# Fitting an antibody to a bacterial DUF4926 domain

How does an antibody cover a surface where acidic side chains lie among aromatic and aliphatic ones? Burying the greasy groups is favorable, but stripping water from nearby carboxylates is costly unless they find polar partners. The strands of this bacterial DUF4926 domain-containing protein pose that problem.

Target: MINQYDVVESLIDIPKENLYIGDKGTVVEDFDDNYCMVEFLQENSSIPKTVDPVPIMHKKNLKVVWKHNIKAIPK

Starting antibody Fv: VH: EVQLVESGGGLVQPGGSLRLSCAASGFIFSFVGMNWVRQAPGKGLEWVGQIRAKPLNYTTHYAESVKGRFTISRDDSKNSLYLQMNSLKTEDTAVYYCARLTRGNKNKESYWGQGTTVTVSS VL: DIVMTQTPLSLSVTPGQPASISCKSSQSLLYNERHNLLNWVLQKPGQSPQRLIYEGSKRSSGVPDRFSGSGSGTDFTLKISRVEAEDVGVYYCMQSLRLYTFGQGTKLEIK

Structure prediction before any mutation:
Amino acid sequence: MINQYDVVESLIDIPKENLYIGDKGTVVEDFDDNYCMVEFLQENSSIPKTVDPVPIMHKKNLKVVWKHNIKAIPK
Amino acid sequence: EVQLVESGGGLVQPGGSLRLSCAASGFIFSFVGMNWVRQAPGKGLEWVGQIRAKPLNYTTHYAESVKGRFTISRDDSKNSLYLQMNSLKTEDTAVYYCARLTRGNKNKESYWGQGTTVTVSS
Amino acid sequence: DIVMTQTPLSLSVTPGQPASISCKSSQSLLYNERHNLLNWVLQKPGQSPQRLIYEGSKRSSGVPDRFSGSGSGTDFTLKISRVEAEDVGVYYCMQSLRLYTFGQGTKLEIK
Repeated sequence: MINQYDVVESLIDIPKENLYIGDKGTVVEDFDDNYCMVEFLQENSSIPKTVDPVPIMHKKNLKVVWKHNIKAIPK
Repeated sequence: EVQLVESGGGLVQPGGSLRLSCAASGFIFSFVGMNWVRQAPGKGLEWVGQIRAKPLNYTTHYAESVKGRFTISRDDSKNSLYLQMNSLKTEDTAVYYCARLTRGNKNKESYWGQGTTVTVSS
Repeated sequence: DIVMTQTPLSLSVTPGQPASISCKSSQSLLYNERHNLLNWVLQKPGQSPQRLIYEGSKRSSGVPDRFSGSGSGTDFTLKISRVEAEDVGVYYCMQSLRLYTFGQGTKLEIK
């Protein structure tokens, strides 16, 4: 289950967005059951690497690599 | 229950400075991005800026009308949001709202405070 | 910058009659061919704003079903099927695709 502020890894390429399998990002907003907004940053930077700074991703195309605060889920 | 309470409004001359505060309760403040929205007398709502939550490194964004003059900050240990307003202009006269705005997700409702009034007048 | 334009700017309605408010954005708010990042906000007299509708058509918790949102892309509509006295206030559309921008507001009055 992917929640807001989890760190996720892309399981797909989206070349138009400069996004590739293995790219990591932080979930900015948990949009609905199937979608979330993710920020993928350039290495060692606060600058987005993707054309859309906060692409909406289908959760099936993401793998959680770090869970944010599992004990307290924001309302 | 979520509560947002603004304070620090008042009368100030053009070119002056003022600092607004917003006390938050009823949610985990450090996980929530916060916004300032203002409403000039007899006018509509205008988004002023935001500060993102701790997991997003507290990054800030501003409306062009206030960029360079206003600074948003937060102190998560005090559940407090701040708006530092410098180089104030008469067009900054407004009620200023602290707001928790959301874009989706049915269970993440938007909340607004009651507002604090800033009057910039010579 | 995304510009939000509401029409009409003022609306006077007999109780029990329908009302309709239009909102047009300068850019499409339809994201990923699925998500319209458009909200409707009501500010009742003397009160702070409250959200009525998100994602163009979804009602926030506690919002009566006489409020409905429709539209997609650049053109959106808020409808009130039967206006009641407590519906008086100013209605704003707000885009949430690129930060936030409000429309000018539509003042709803009872005549």

Every structure here is computed, and every binding outcome is inferred from those models rather than measured. Antibody residues are labelled heavy or light, and numbering runs sequentially along each chain, following no antibody convention. Each design is made from, and compared with, the best design so far.

## Design 1: heavy G104L

Heavy G104, in CDR-H3, only grazes target F31. What does a leucine do here?

Prediction: The design ranks about the same and is not kept. Leucine packs against target F31 and light N32 reaches target I56, but light L37 loses target F31 and light H35 loses target Y35. The gains and losses may cancel.

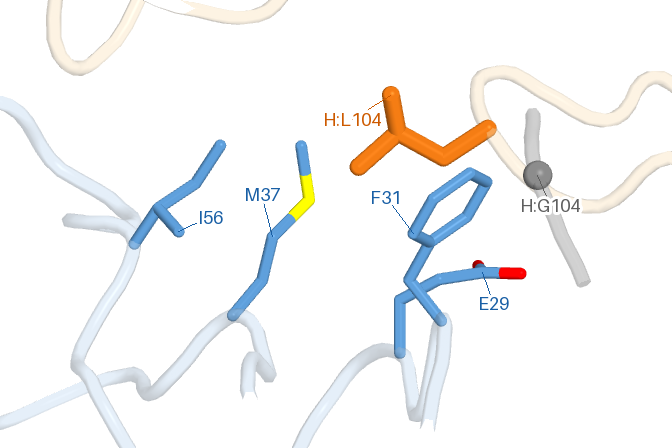
Heavy G104L near target E29, F31, M37 and I56, with the old side chain gray, the new one orange and target residues blue. In every panel, a dashed line is a polar contact in that particular model; only those that persist from model to model count as bonds in the text.

## Design 2: heavy R52N

Heavy R52, in CDR-H2, forms a salt bridge with target E39. How does asparagine compare?

Prediction: It is predicted to bind worse, and no reliable pose emerges. A short, neutral amide probably cannot replace arginine's reach and charge.

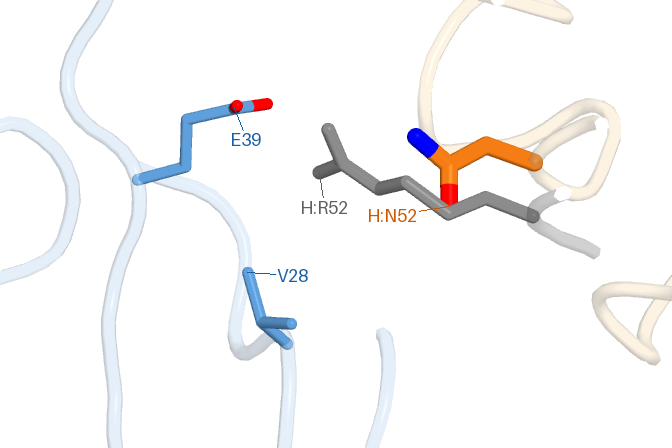
Heavy R52N with target V28 and E39.

## Design 3: heavy G33V + T102K

Heavy G33, in CDR-H1, makes no consistent contact, while heavy T102, in CDR-H3, brushes target E29. What follows from enlarging both?

Prediction: The pair ranks lower. Its placement is uncertain, so contacts cannot explain the result or single out either mutation.

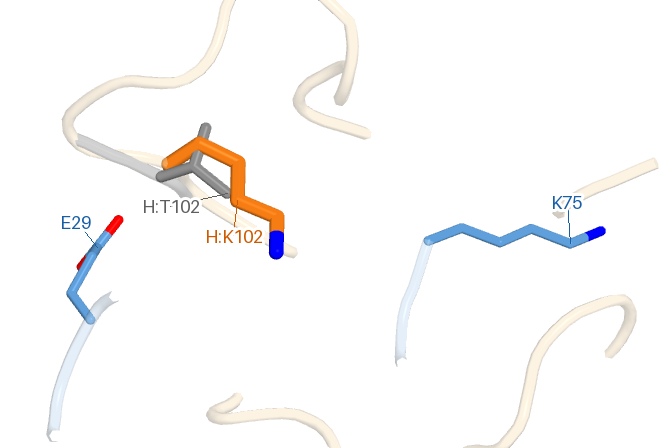
Heavy T102K, overlaid on the earlier design's pose, with target E29 and K75.

## Design 4: heavy F31M

Heavy F31, in CDR-H1, rests against target Y5 and P74, and its backbone hydrogen-bonds to that Y5. What if methionine replaces the ring?

Prediction: Predicted binding is essentially unchanged, and phenylalanine stays. The backbone bond survives while methionine lies against target H68 and A72, apparently trading one patch for another.

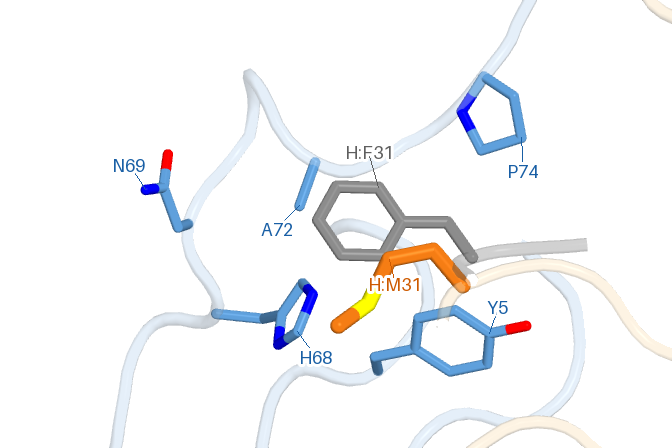
Heavy F31M with target Y5, H68, A72 and P74.

## Design 5: heavy P55S + heavy R100K + light Y31W

Heavy P55 lies against target Y5, and heavy R100 skims target K75. Light Y31, in CDR-L1, contacts target D52, P55 and I56 and hydrogen-bonds to the I56 backbone. How does the triple mutant fare?

Prediction: It is a far poorer predicted binder, with no dependable pose. Tryptophan may fit the tyrosine's place badly, but any of the three could be responsible.

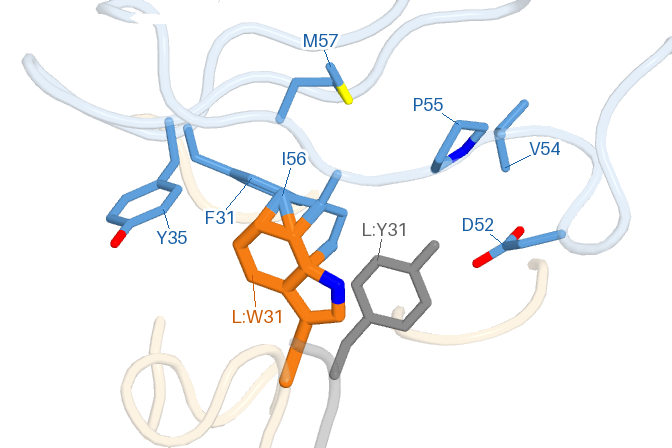
Light Y31W with target residues including D52, P55 and I56.

## Design 6: light H35F

Light H35, in CDR-L1, sits against target F31 and Y35. What does a nonpolar ring change?

Prediction: Predicted binding is improved, making this the best design so far. Phenylalanine keeps both contacts and adds target I56, while heavy N105 gains a hydrogen bond to target E29. The largely hydrophobic patch probably suits phenyl better than polar imidazole.

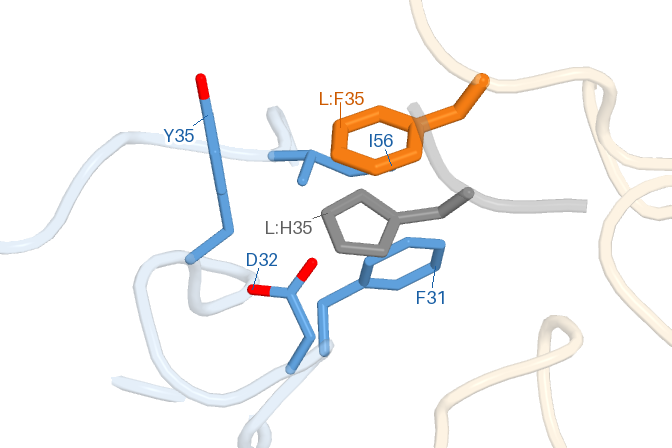
Light H35F with target F31, D32, Y35 and I56.

## Design 7: heavy N105L

Heavy N105, in CDR-H3, hydrogen-bonds to target E29 and the D30 backbone, and touches target F31. How does the similarly sized leucine compare?

Prediction: It ranks far lower. Leucine contacts target D30 and F31, but both hydrogen bonds disappear. It probably covers polar groups without giving them a partner.

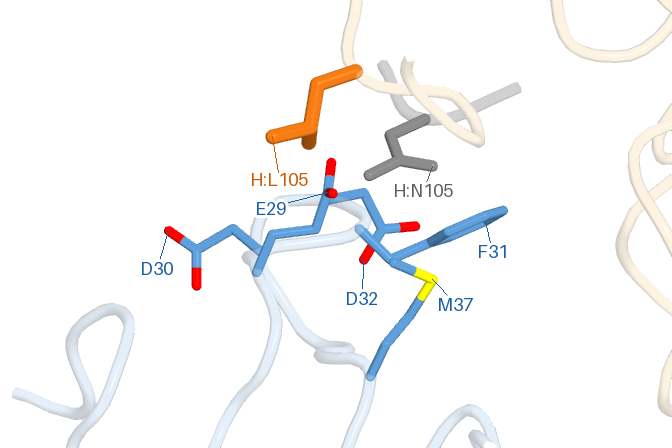
Heavy N105L with target E29, D30, F31, D32 and M37.

## Design 8: heavy P55D + light L97G

Heavy P55, in CDR-H2, leans on target Y5, and light L97, in CDR-L3, scarcely reaches target D52. What happens when both change?

Prediction: The design is inferior by the score. Aspartate touches target Y5 and H68, glycine stays marginal, and light R34 loses a hydrogen bond to target Y35. Both mutations could loosen their loops, though neither is tested alone.

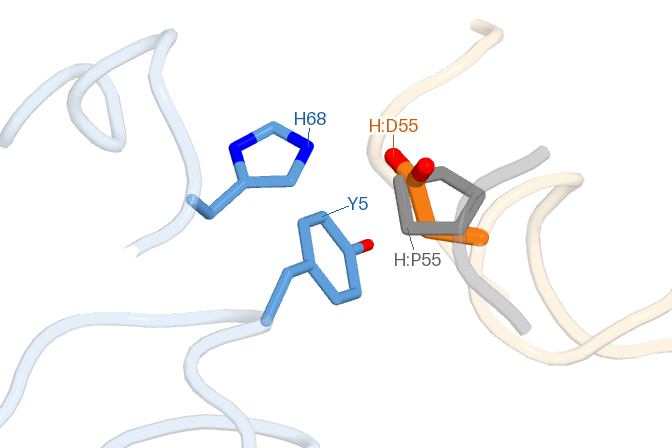
Heavy P55D with target Y5 and H68.

## Design 9: light Y31F

Light Y31 contacts target D52 and I56 and hydrogen-bonds to the latter's backbone. What does removing its hydroxyl do?

Prediction: Predicted binding is reduced. The ring keeps only its packing against target I56, and CDR-H3 loses hydrogen bonds to target E29 and F31. The hydroxyl may help seat the antibody in this background.

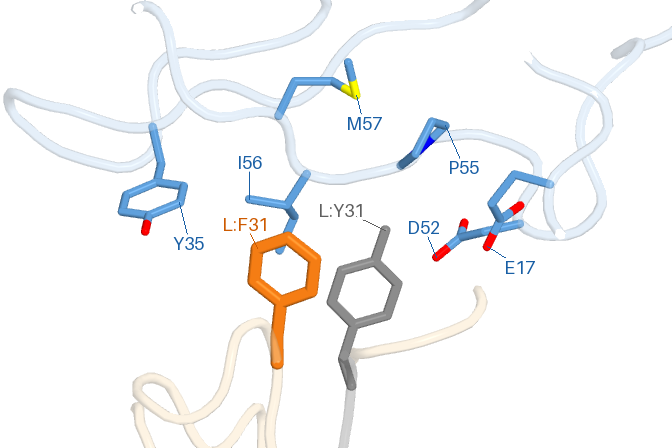
Light Y31F with target residues including Y35, D52, P55 and I56.

## Design 10: heavy A53V + light Y31F

Heavy A53, in CDR-H2, makes only glancing contact with target Y5. What if valine there accompanies the same hydroxyl removal beside target I56?

Prediction: The pair ranks about level with the best design so far and is not kept. Valine packs against target Y5, and light F31 against target D52, P55 and I56. Comparison with design 9 suggests that valine's packing offsets the missing hydrogen bond.

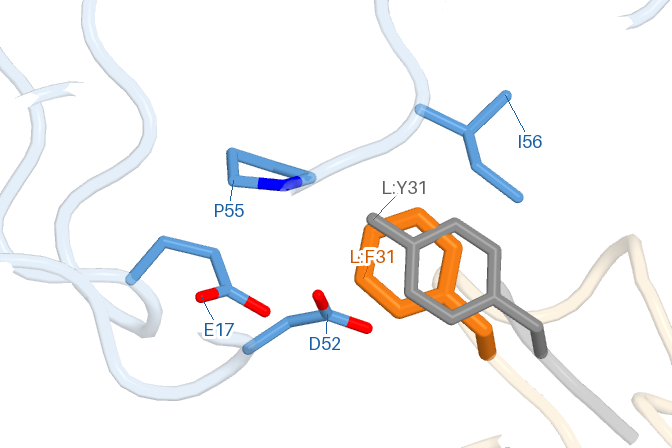
Light Y31F with target E17, D52, P55 and I56.

## Design 11: heavy L56Y + K108R

Heavy L56, in CDR-H2, nestles among target Y5, T26 and V28, while heavy K108, in CDR-H3, grazes target E29. How do larger side chains fare?

Prediction: The design is predicted to bind far worse and cannot be placed with confidence. Tyrosine may crowd the leucine's site, although the arginine could also contribute.

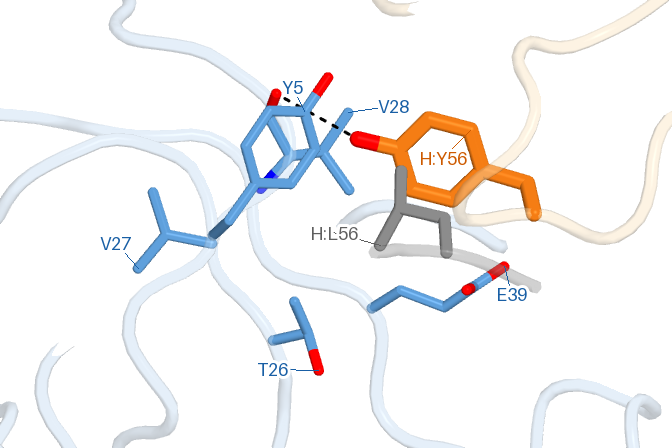
Heavy L56Y with target Y5, T26, V27, V28 and E39.

## Design 12: heavy F31E + G104S

Heavy F31 now touches target Y5 and I73, with its backbone still bonded to that Y5. Heavy G104 brushes target F31. What do two polar replacements do?

Prediction: The design is superior by the score, and both mutations carry forward. The pose shifts. Glutamate keeps the backbone bond, hydrogen-bonds to target H68 and touches target I70. Serine contacts target F31, and the backbones of heavy S104 and R103 bond to target E29. Meanwhile heavy N105 loses target E29, and heavy R103 loses target D52 and V54. The new polar network plausibly outweighs the old, but neither mutation can be credited alone.

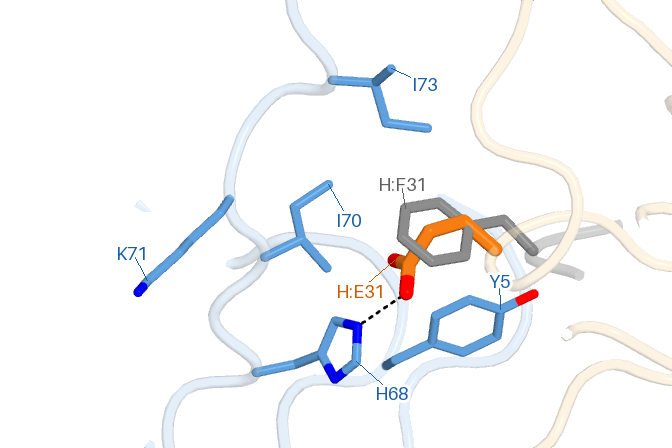
Heavy F31E with target Y5, H68, I70, K71 and I73.

## Design 13: heavy L56Y + light F35Q

Heavy L56 contacts target Y5, T26 and V28, and light F35 contacts target F31, Y35 and I56. What comes of adding polar groups at both patches?

Prediction: Predicted binding is greatly reduced, and the pose is unreliable. Hydrophobic packing may suffer at either site or both.

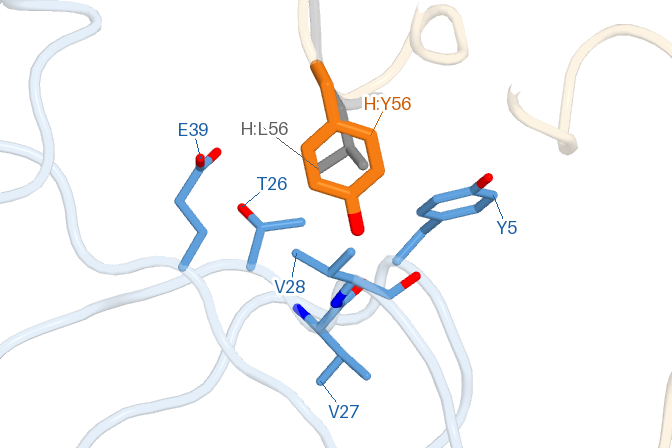
Heavy L56Y, overlaid on the earlier design's pose, with target residues including Y5, T26 and V28.

## Design 14: heavy L56F + light Y31L

Heavy L56 occupies the same patch. Light Y31 lies against target D52, P55 and I56, hydrogen-bonding to D52 and the I56 backbone. What if one position gains a ring and the other loses one?

Prediction: The design ranks far lower. Phenylalanine keeps the leucine's partners, but light L31 retains only packing against target I56. Heavy A53 loses target Y5, and light R98 loses its salt bridge to target D52. Lost polar bonds and crowding by the new ring are both plausible causes.

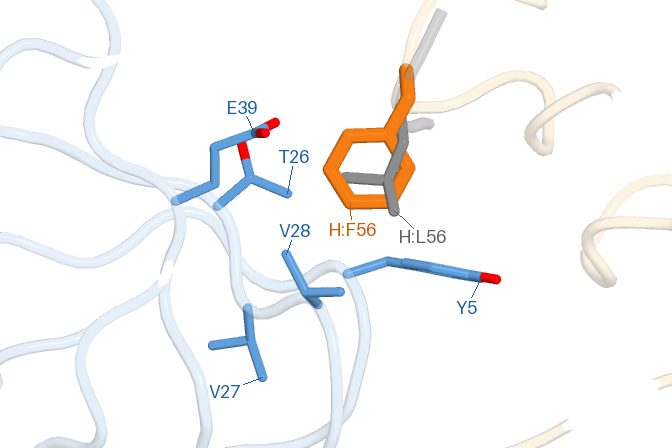
Heavy L56F with target Y5, T26, V27, V28 and E39.

## Design 15: heavy V32N

Heavy V32, in CDR-H1, lies at the fringe of target Y5. Does an amide there matter?

Prediction: The ranking is about the same, so valine stays. Asparagine is equally peripheral, which probably explains the indifference.

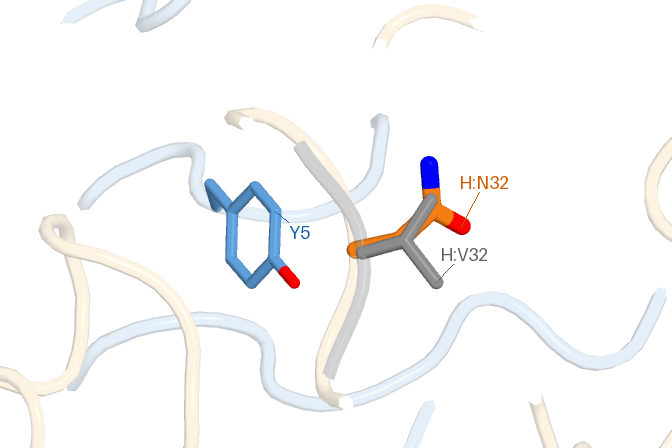
Heavy V32N with target Y5.

## Design 16: heavy R103T + light R34G + light S60A

Heavy R103 contacts target E29, F31 and M37, with a salt bridge and a backbone hydrogen bond to that E29. Light R34 touches target Y35, and light S60, in CDR-L2, has no regular partner. What does shrinking all three do?

Prediction: This is a better predicted binder, and all three mutations are kept. None of the new residues holds a steady contact. Light N32 gains target Y35, while light Y31 gains target F31 and gives up target D52 and P55. The contacts do not clearly explain the gain, though removing two long arginines may let the loops settle.

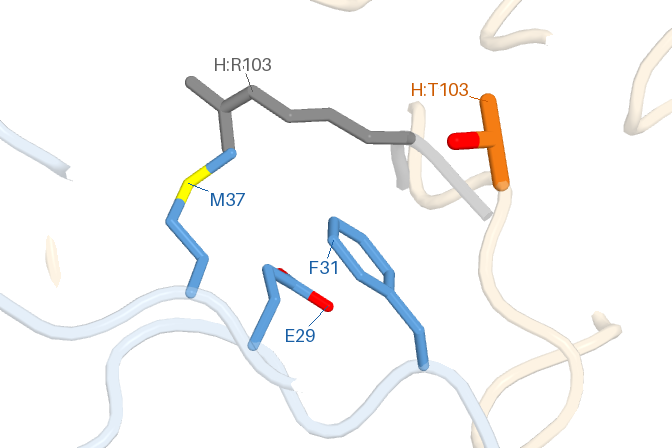
Heavy R103T with target E29, F31 and M37.

## The resulting antibody

Design 16 is the best overall and ranks far higher than the start. It carries heavy F31E + R103T + G104S and light R34G + H35F + S60A.

Final sequence: VH: EVQLVESGGGLVQPGGSLRLSCAASGFIFSEVGMNWVRQAPGKGLEWVGQIRAKPLNYTTHYAESVKGRFTISRDDSKNSLYLQMNSLKTEDTAVYYCARLTTSNKNKESYWGQGTTVTVSS VL: DIVMTQTPLSLSVTPGQPASISCKSSQSLLYNEGFNLLNWVLQKPGQSPQRLIYEGSKRASGVPDRFSGSGSGTDFTLKISRVEAEDVGVYYCMQSLRLYTFGQGTKLEIK

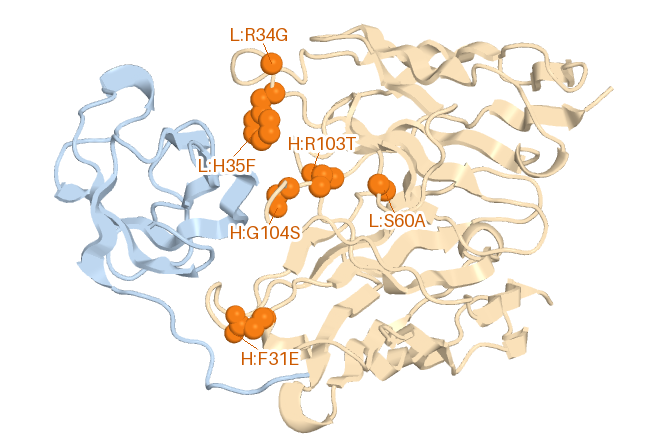
The final complex, with the target pale blue, the antibody pale orange and side chains that differ from the start as orange spheres.

## What this target wants

In the confidently modelled final interface, heavy A53, P55 and L56 gather around target Y5, with the leucine also covering target T26 and V28. Light Y31, N32 and L37 cover target F31, Y35 and I56. Heavy R52 pairs with target E39, and light R98 with target D52.

The predictions favor arginine at heavy 52, leucine at heavy 56, a hydrogen-bonding asparagine at heavy 105 and tyrosine at light 31. They prefer phenylalanine to histidine at light 35, although it is not among the final model's main contacts. They also favor glutamate at heavy 31, facing target H68, together with serine at heavy 104.

They argue against replacing heavy R52 with a short neutral residue or heavy N105 with a greasy one. Aromatics at heavy 56 and replacements for heavy P55 also look unfavorable, though these appear only alongside other mutations. Not every salt bridge needs keeping: the highest-ranked design does without the one from heavy R103.